Researcher: A tryptophan sits on a helix at the site in question, beside a methionine. The target is an SCP2 domain-containing protein from an Acidimicrobiales bacterium, and its partner is a 94-residue minibinder.

Target sequence: MADTEALDWITPLAARGPVPGLARPLRLSYVVPKTADGDLSFSATFEPADGDGGGDGDEADEVELTAVPKVADLLASGASTPNVAWMSGKLKVASGPTGPLLAVLALADSVAAAG

Starting binder: QSLVEKLLKKEETKEFLEKAKKNNPEKFEELKRSFKKMYGPKASDEIINALIFIKVASDPDFAKKFGISEEEIEKFGDEDFEELFREIKKKLSQ

A model of the two together, with the target as the first chain:
């Protein structure tokens, strides 16, 4: 299994800056249960690039994703991408809205294509 | 003729999408709205339908929300969903 830090694909992605297609902040959690080190959790907040100013508060959407350790390793190595894994059901949504998630998955695809 | 156009012209594809829409119209419209918001006005209704088809046909747990069995999905086993998705992303990047 990849090093714990290498499993965290969401923190570096959030650090790239505002996310196209995101209207509100998104607090994304990514859980990999039952690793050799127990349940691992990573979280980051993605900032909107396309805010519509429509929120009556400064509330963030919250999405939690899960993947089994084998899938987490594929994502860490680049053998799969978050968007492909989500489309196929290997990266599962434990909670939260689909729309904001799609913006982050598209960003992950563009980063993978550039790399 | 593109792979997406060929897919959407098949009667099996049309029946699949109509069943999904009939069985769970709220979830169908939520998914449609999500893809449309993400990919914007450049994504035609045909492109949005293709994205919905790919997600539902590629993810059996998601398909269950539309009353679609794994057996029904296997009828599309010859489709190359990764290539279809790649073609869609290329069209949207124009």
């Amino acid at each position: 299994m990849a090093d714990t830090e290498a499993l965290d694909w969401i923190t570096p992605l959030a650090a790239r800056g505002p996310v196209p297609g995101l209207a509100r902040p998104l607090r994304l959690s990514y859980v990999v249960p039952k690793t050799a080190d127990g349940d691992l959790s990573f979280s980051a907040t993605f900032e909107p690039a396309d805010g519509d100013g429509g929120g009556d508060g400064d509330e963030a959407d919250e999405v939690e994703l899960t993947a089994v350790p084998k899938v987490a390793d594929l994502l860490a190595s680049g053998a799969s991408t978050p968007n492909v894994a989500w489309m196929s059901g290997k990266l599962k949504v434990a909670s939260g809205p689909t729309g904001p998630l799609l913006a982050v998955l598209a960003l992950a695809d563009s980063v993978a294509a550039a790399g | 003729q593109s792979l997406v156009e060929k897919l959407l012209k098949k009667e099996e594809t049309k029946e699949f999408l109509e069943k999904a829409k009939k069985n769970n119209p709220e979830k169908f419209e939520e998914l449609k709205r999500s893809f449309k918001k993400m990919y914007g006005p450049k994504a035609s209704d045909e492109i949005i339908n293709a994205l919905i088809f790919i997600k539902v046909a590629s993810d059996p747990d998601f398909a269950k929300k539309f009353g679609i069995s794994e057996e029904e999905i296997e009828k599309f086993g010859d489709e190359d969903f990764e290539e279809l998705f790649r073609e869609i992303k290329k069209k949207l990047s124009q």

Modeller: All the structures and outcomes here come from computation, so they are plausible but untested. Each step is compared with the baseline, the best design so far. Replaced residues are always the binder's, and the residues they touch are the target's.

Researcher: Ile54, in the binder's fourth helix, rests against target Met87. Does Ile54→Tyr enhance binding?

Modeller: No, predicted binding is essentially unaltered. Tyrosine also lies against Met87, while the salt bridge from binder Lys89 to target Asp109 disappears. The position seems to accept a ring without profiting from it.

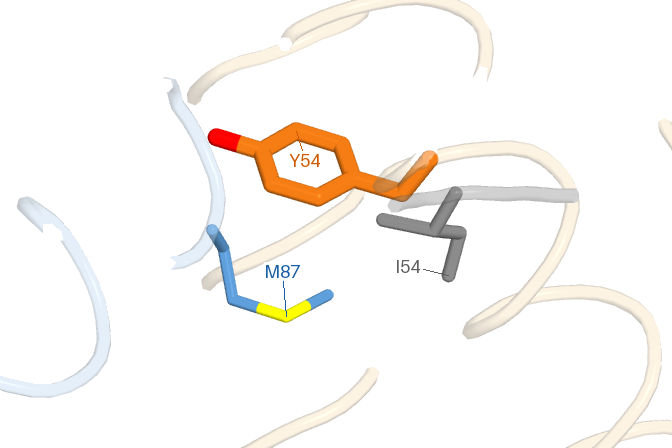
Ile54→Tyr beside target Met87, with the old side chain gray, the new one orange and target residues blue. Here and below, any dashes link polar atoms that lie close in one sampled model; a bond that most other predictions lack is treated as absent in the text.

Researcher: Leu51, in the same helix, only grazes Met87. Does Leu51→Lys bind more tightly than the baseline?

Modeller: No, binding is predicted to be far weaker, and the binder has no reliable placement. So slight a contact hardly explains that. Leucine may support the binder's own packing, where a charge would be costly.

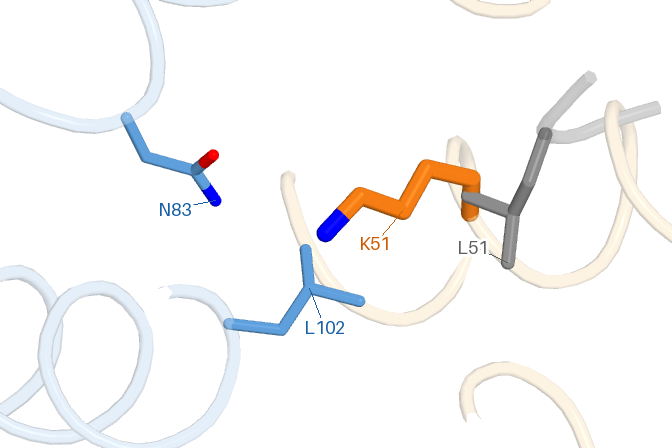
Leu51→Lys with target Asn83 and Leu102.

Researcher: Leu51→Ile/Asp59→Met changes that leucine along with a loop aspartate lying against Ser88 and Gly89. How well does this bind?

Modeller: Probably far less well. The model cannot settle on a complex. Isoleucine branches close to the backbone and may fit the helix poorly, or the loop may need its aspartate; the pair cannot be separated.

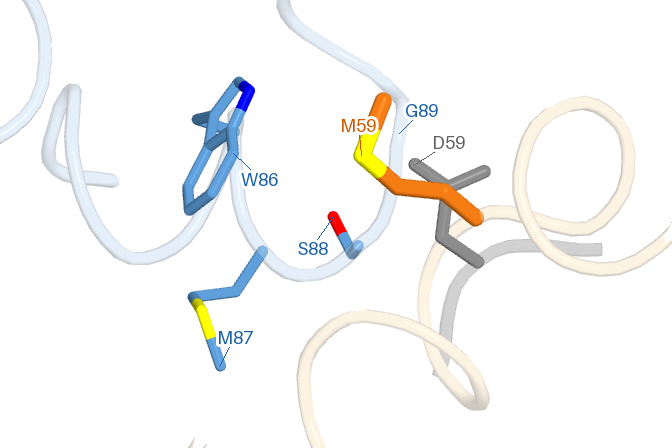
Asp59→Met laid onto the earlier design's pose, near target Trp86, Met87, Ser88 and Gly89.

Researcher: Asp59→Asn/Phe85→Glu alters the same loop residue and a seventh-helix ring that contacts Asn83 and Met87. Is binding more or less avid?

Modeller: Much less avid, the prediction suggests, with no dependable docking. Putting a carboxylate where a ring covered methionine could be expensive, though the loss of Asp59 may contribute too.

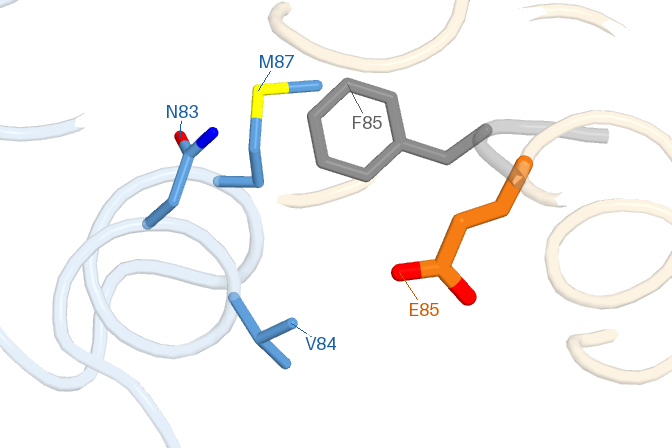
Phe85→Glu laid onto the earlier design's pose, near target Asn83, Val84 and Met87.

Researcher: Phe35, in the third helix, sits against Trp86 and Leu102. Is binding enhanced by Phe35→Ile?

Modeller: No, it is predicted to diminish. Isoleucine loses Trp86 and only brushes Leu102. Hydrogen bonds appear from binder Tyr39 to target Asn83 and from binder Ser58 to the target's Met87 backbone, but they do not compensate. Spanning this hydrophobic patch probably takes a broad side chain.

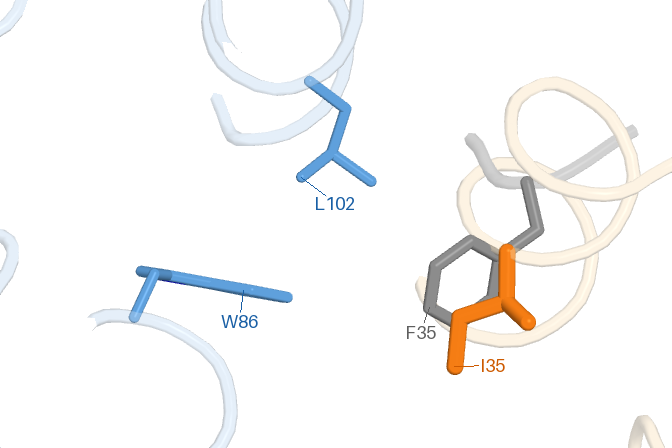
Phe35→Ile with target Trp86 and Leu102.

Researcher: Phe35→Thr/Ser58→Asn replaces that ring and a fourth-helix serine that contacts Ser88. Does it bind more tightly?

Modeller: No, computed binding is far weaker, and no convincing arrangement emerges. Threonine is smaller and more polar than isoleucine, so it plausibly covers the patch even less. Asn58 could add crowding of its own.

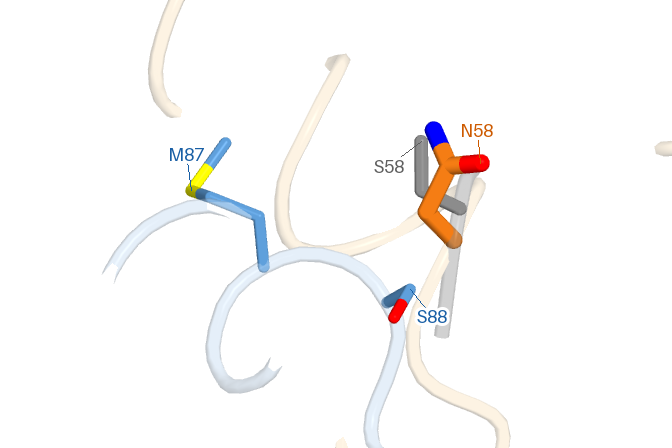
Ser58→Asn laid onto the earlier design's pose, near target Met87 and Ser88.

Researcher: Lys89, in the seventh helix, forms the salt bridge with Asp109. After Lys89→Leu, how well does the binder bind?

Modeller: Probably better than before, and this becomes the baseline. Leucine makes no lasting target contact. However, binder Lys37 now meets target Gly21 and hydrogen-bonds to its backbone, and binder Tyr39 bonds to target Asn83. The benefit looks indirect, perhaps from a small shift in how the binder sits.

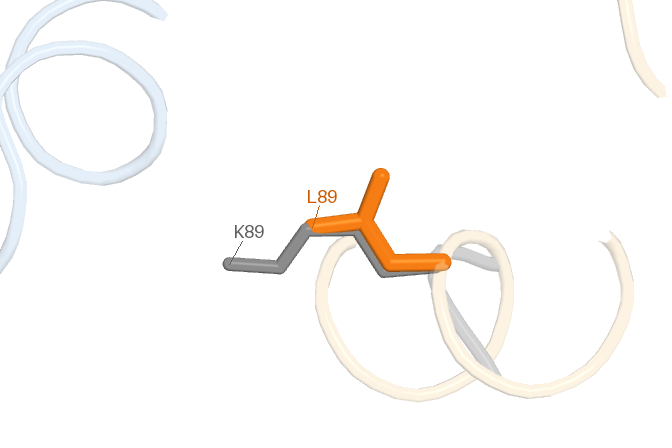
Lys89→Leu with the old binder laid onto the new pose and no target residue close enough to draw.

Researcher: Met38, in the third helix, reaches Leu102, Ala103 and Ala106. After Met38→Ala, is binding more or less avid?

Modeller: Apparently neither; predicted binding looks unchanged, so Met38 stays. Alanine retains only Leu102. Binder Lys37 loses its bond to target Gly21, and binder Glu82 lets go of target Ser88. Methionine's longer reach seems to be worth little.

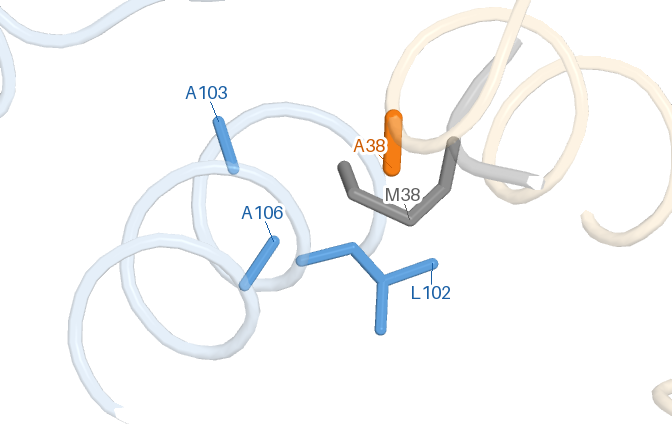
Met38→Ala with target Leu102, Ala103 and Ala106.

Researcher: Ser34, a turn earlier, just skims Gly99 and Leu102. Does Ser34→Asp enhance binding?

Modeller: Yes, it is enhanced in the prediction, and Asp34 joins Leu89 in the baseline. Aspartate settles against Gly99 and hydrogen-bonds to its backbone. Glycine leaves the main chain accessible, which probably suits a short carboxylate able to accept a bond from the amide.

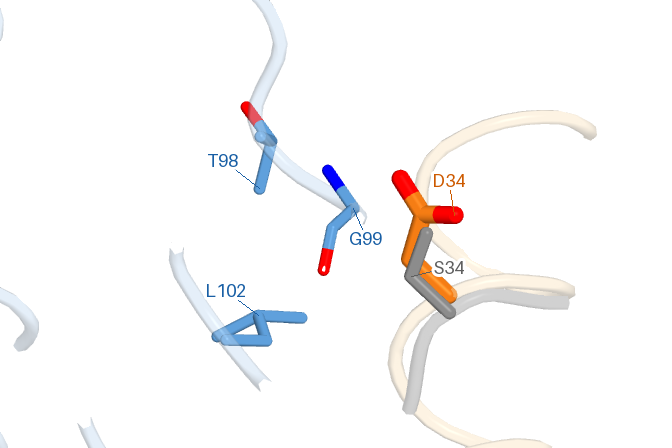
Ser34→Asp with target Thr98, Gly99 and Leu102.

Researcher: Glu82, in the seventh helix, contacts Val84, hydrogen-bonds to Ser88 and pairs with Lys90. Does Glu82→Tyr bind more tightly?

Modeller: No, modelled binding is weaker. Tyrosine keeps only Val84. Binder Ser58 also loses target Ser88 and its bond to the Met87 backbone, and the bond from binder Lys37 goes. A bulky, rigid ring may fit badly here and disturb neighbouring contacts.

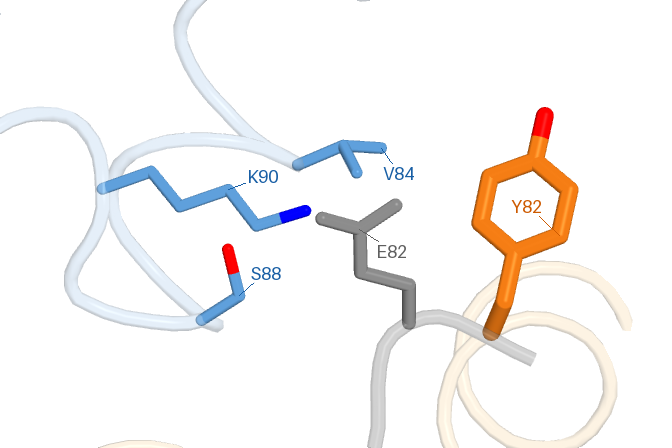
Glu82→Tyr with target Val84, Ser88 and Lys90.

Researcher: Met38 now touches Leu102, Leu105 and Ala106. Lys55, in the fourth helix, lies along Trp86 and Met87 and bonds to the Trp86 backbone. How does Met38→Leu/Lys55→Arg fare?

Modeller: It probably binds less well. Leu38 loses Leu105, and binder Lys37 loses its bond to target Gly21. Arg55 keeps both neighbours but lacks the backbone bond. Since position 38 tolerated alanine, I suspect arginine's broader tip, although neither replacement is isolated.

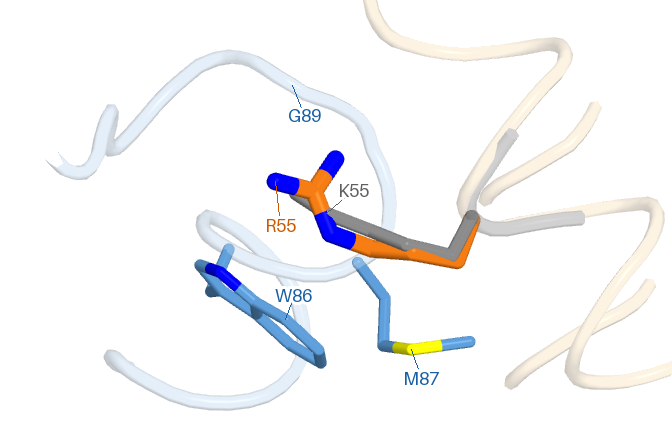
Lys55→Arg with target Trp86, Met87 and Gly89.

Researcher: Met38→Ala/Ser58→Ala shortens that methionine and replaces the serine touching Ser88 and bonding to the Met87 backbone. More or less avid?

Modeller: More avid, according to the model, and both alanines enter the baseline. Ala38 holds only Leu102, Ala58 lightly touches Met87 and Ser88, and the bond from binder Lys37 is lost. Fewer contacts do not explain a gain, but alanine favors helices and may let the surfaces sit closer. Met38→Ala alone was neutral, hinting at Ala58, but that was before Asp34 arrived.

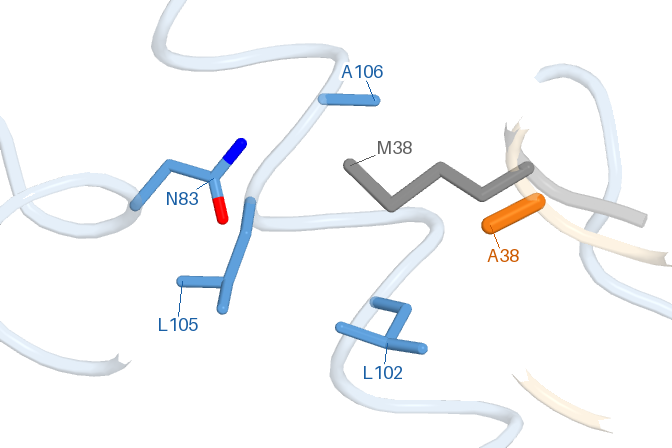
Met38→Ala with target Asn83, Leu102, Leu105 and Ala106.

Researcher: With Ala58 just brushing Met87 and Ser88, is binding enhanced by Ala58→Lys?

Modeller: No, it is expected to diminish. Lysine lies against Ser88, while binder Glu82 loses its hold on target Val84 and Ser88. The long side chain may compete with Glu82 for space, which would favor a small residue at 58.

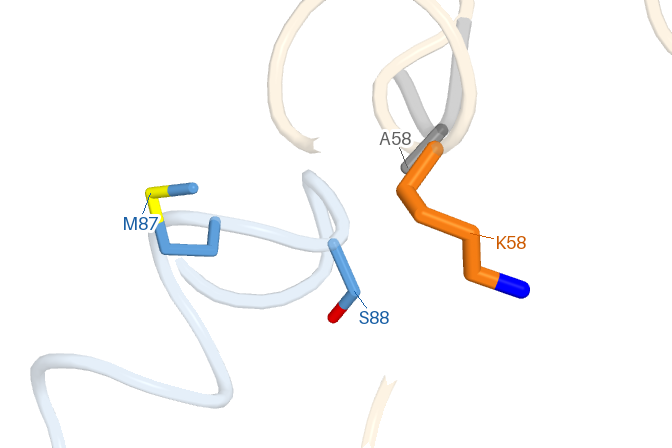
Ala58→Lys with target Met87 and Ser88.

Researcher: Ile73, in the sixth helix, has no persistent target contact. Does Ile73→Leu bind more tightly?

Modeller: No, predicted binding is essentially unchanged. Leucine also stays clear of the target, and exchanging similar hydrophobic residues there probably leaves the binding face intact.

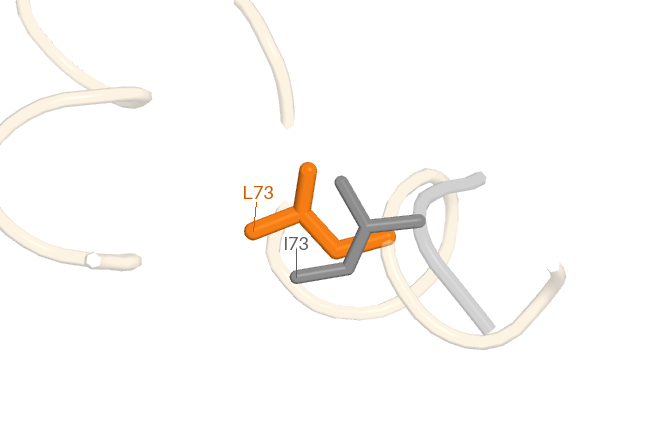
Ile73→Leu, with no target residue close enough to draw.

Researcher: Ile73→Leu/Asp78→Gly adds a replacement at a loop residue that is also off the interface. How well does that bind?

Modeller: Probably about as well as before, so neither is kept. Neither new residue engages the target, and the loop seems to tolerate glycine's flexibility.

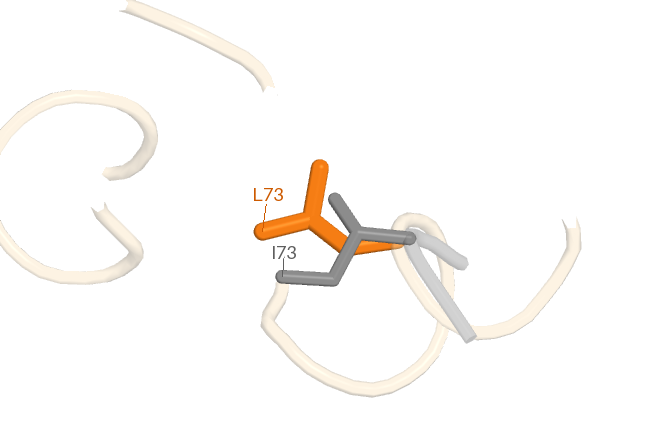
Ile73→Leu in the double variant, with no target residue near enough to show.

Researcher: Asp34 rests on Gly99, and Lys55 has its packing and backbone bond at Trp86. After Asp34→Arg/Lys55→Phe, is binding more or less avid?

Modeller: Far less avid in the prediction, with no trustworthy bound position. Arginine reverses the charge and adds bulk beside Gly99, while phenylalanine cannot donate lysine's hydrogen bond. Either could be responsible.

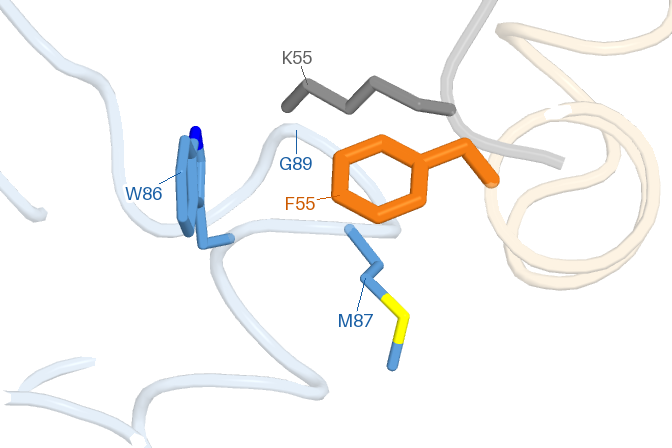
Lys55→Phe with target Trp86, Met87 and Gly89.

Researcher: Glu82 still engages Val84, Ser88 and Lys90. Does Glu82→Met enhance binding?

Modeller: No, computed binding is essentially unaltered, and glutamate stays. Methionine gives up the hydrogen bond and salt bridge but nestles against Val84, Met87 and Ser88, while binder Arg86 leaves target Val84. Packing can apparently substitute for the polar contacts. Set beside tyrosine, this suggests that a slender, flexible shape matters more than charge.

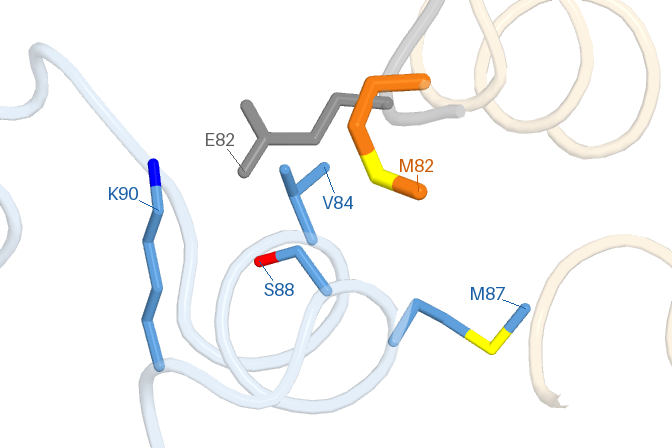
Glu82→Met with target Val84, Met87, Ser88 and Lys90.

Researcher: Gln1 makes no stable target contact, and Asp61, in the fifth helix, pairs with Lys92. Does Gln1→Ser/Asp61→Asn bind more tightly?

Modeller: No, predicted binding is much the same, so the baseline holds. Neither new residue keeps in touch with the target, though binder Leu89 now meets target Asp109. The lost salt bridge seems dispensable, perhaps because binder Asp59 also pairs with target Lys92 in the baseline.

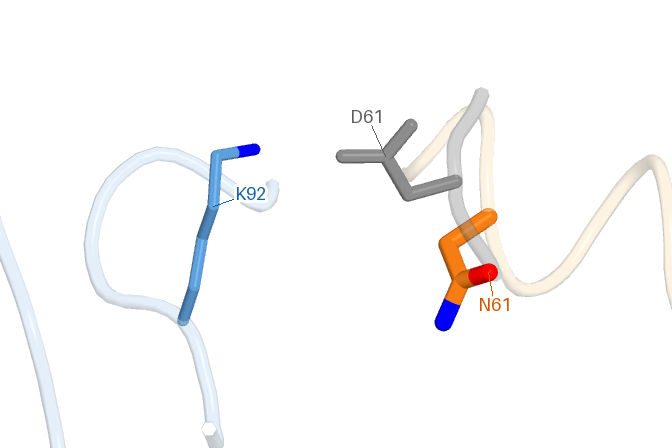
Asp61→Asn with target Lys92.

Researcher: Which design comes out best overall?

Modeller: The one carrying Ser34→Asp/Met38→Ala/Ser58→Ala/Lys89→Leu. It is predicted to bind far better than the starting binder, with a confidently modelled interface.

Final binder: QSLVEKLLKKEETKEFLEKAKKNNPEKFEELKRDFKKAYGPKASDEIINALIFIKVAADPDFAKKFGISEEEIEKFGDEDFEELFREILKKLSQ

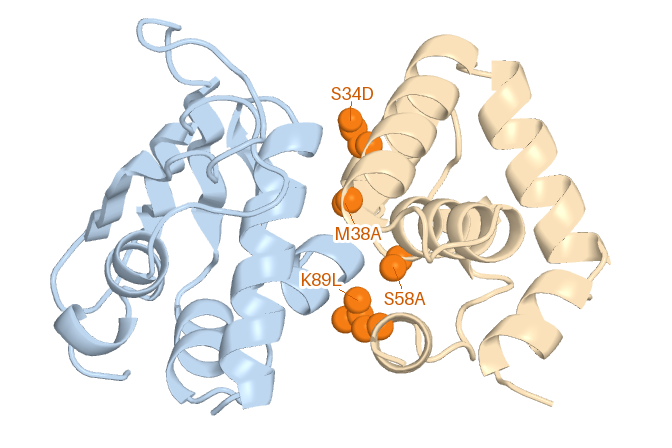
The whole final complex, with the target pale blue, the binder pale orange and side chains that differ from the start as orange spheres.

Researcher: What does this target want from a binder?

Modeller: The predictions favor hydrophobic cover over target Trp86, Met87 and Leu102. Binder Phe35 spans all three, with Ile54 and Phe85 also on Met87. Binder Lys55 adds packing and a bond to the Trp86 backbone, though its importance, like that of Phe85 and Asp59, is inferred from paired replacements.

Around that centre, they favor binder Asp34 against target Gly99, although its hydrogen bond does not persist in the final model, and binder Tyr39 bonds to target Asn83. Small residues suit binder positions 38 and 58, and a flexible glutamate or methionine suits 82. Leucine is preferred to lysine at 89, and individual salt bridges appear negotiable.

They disfavor shrinking binder Phe35, putting lysine at 58 or tyrosine at 82, and introducing a charge at Leu51, which appears to matter despite scarcely meeting the target.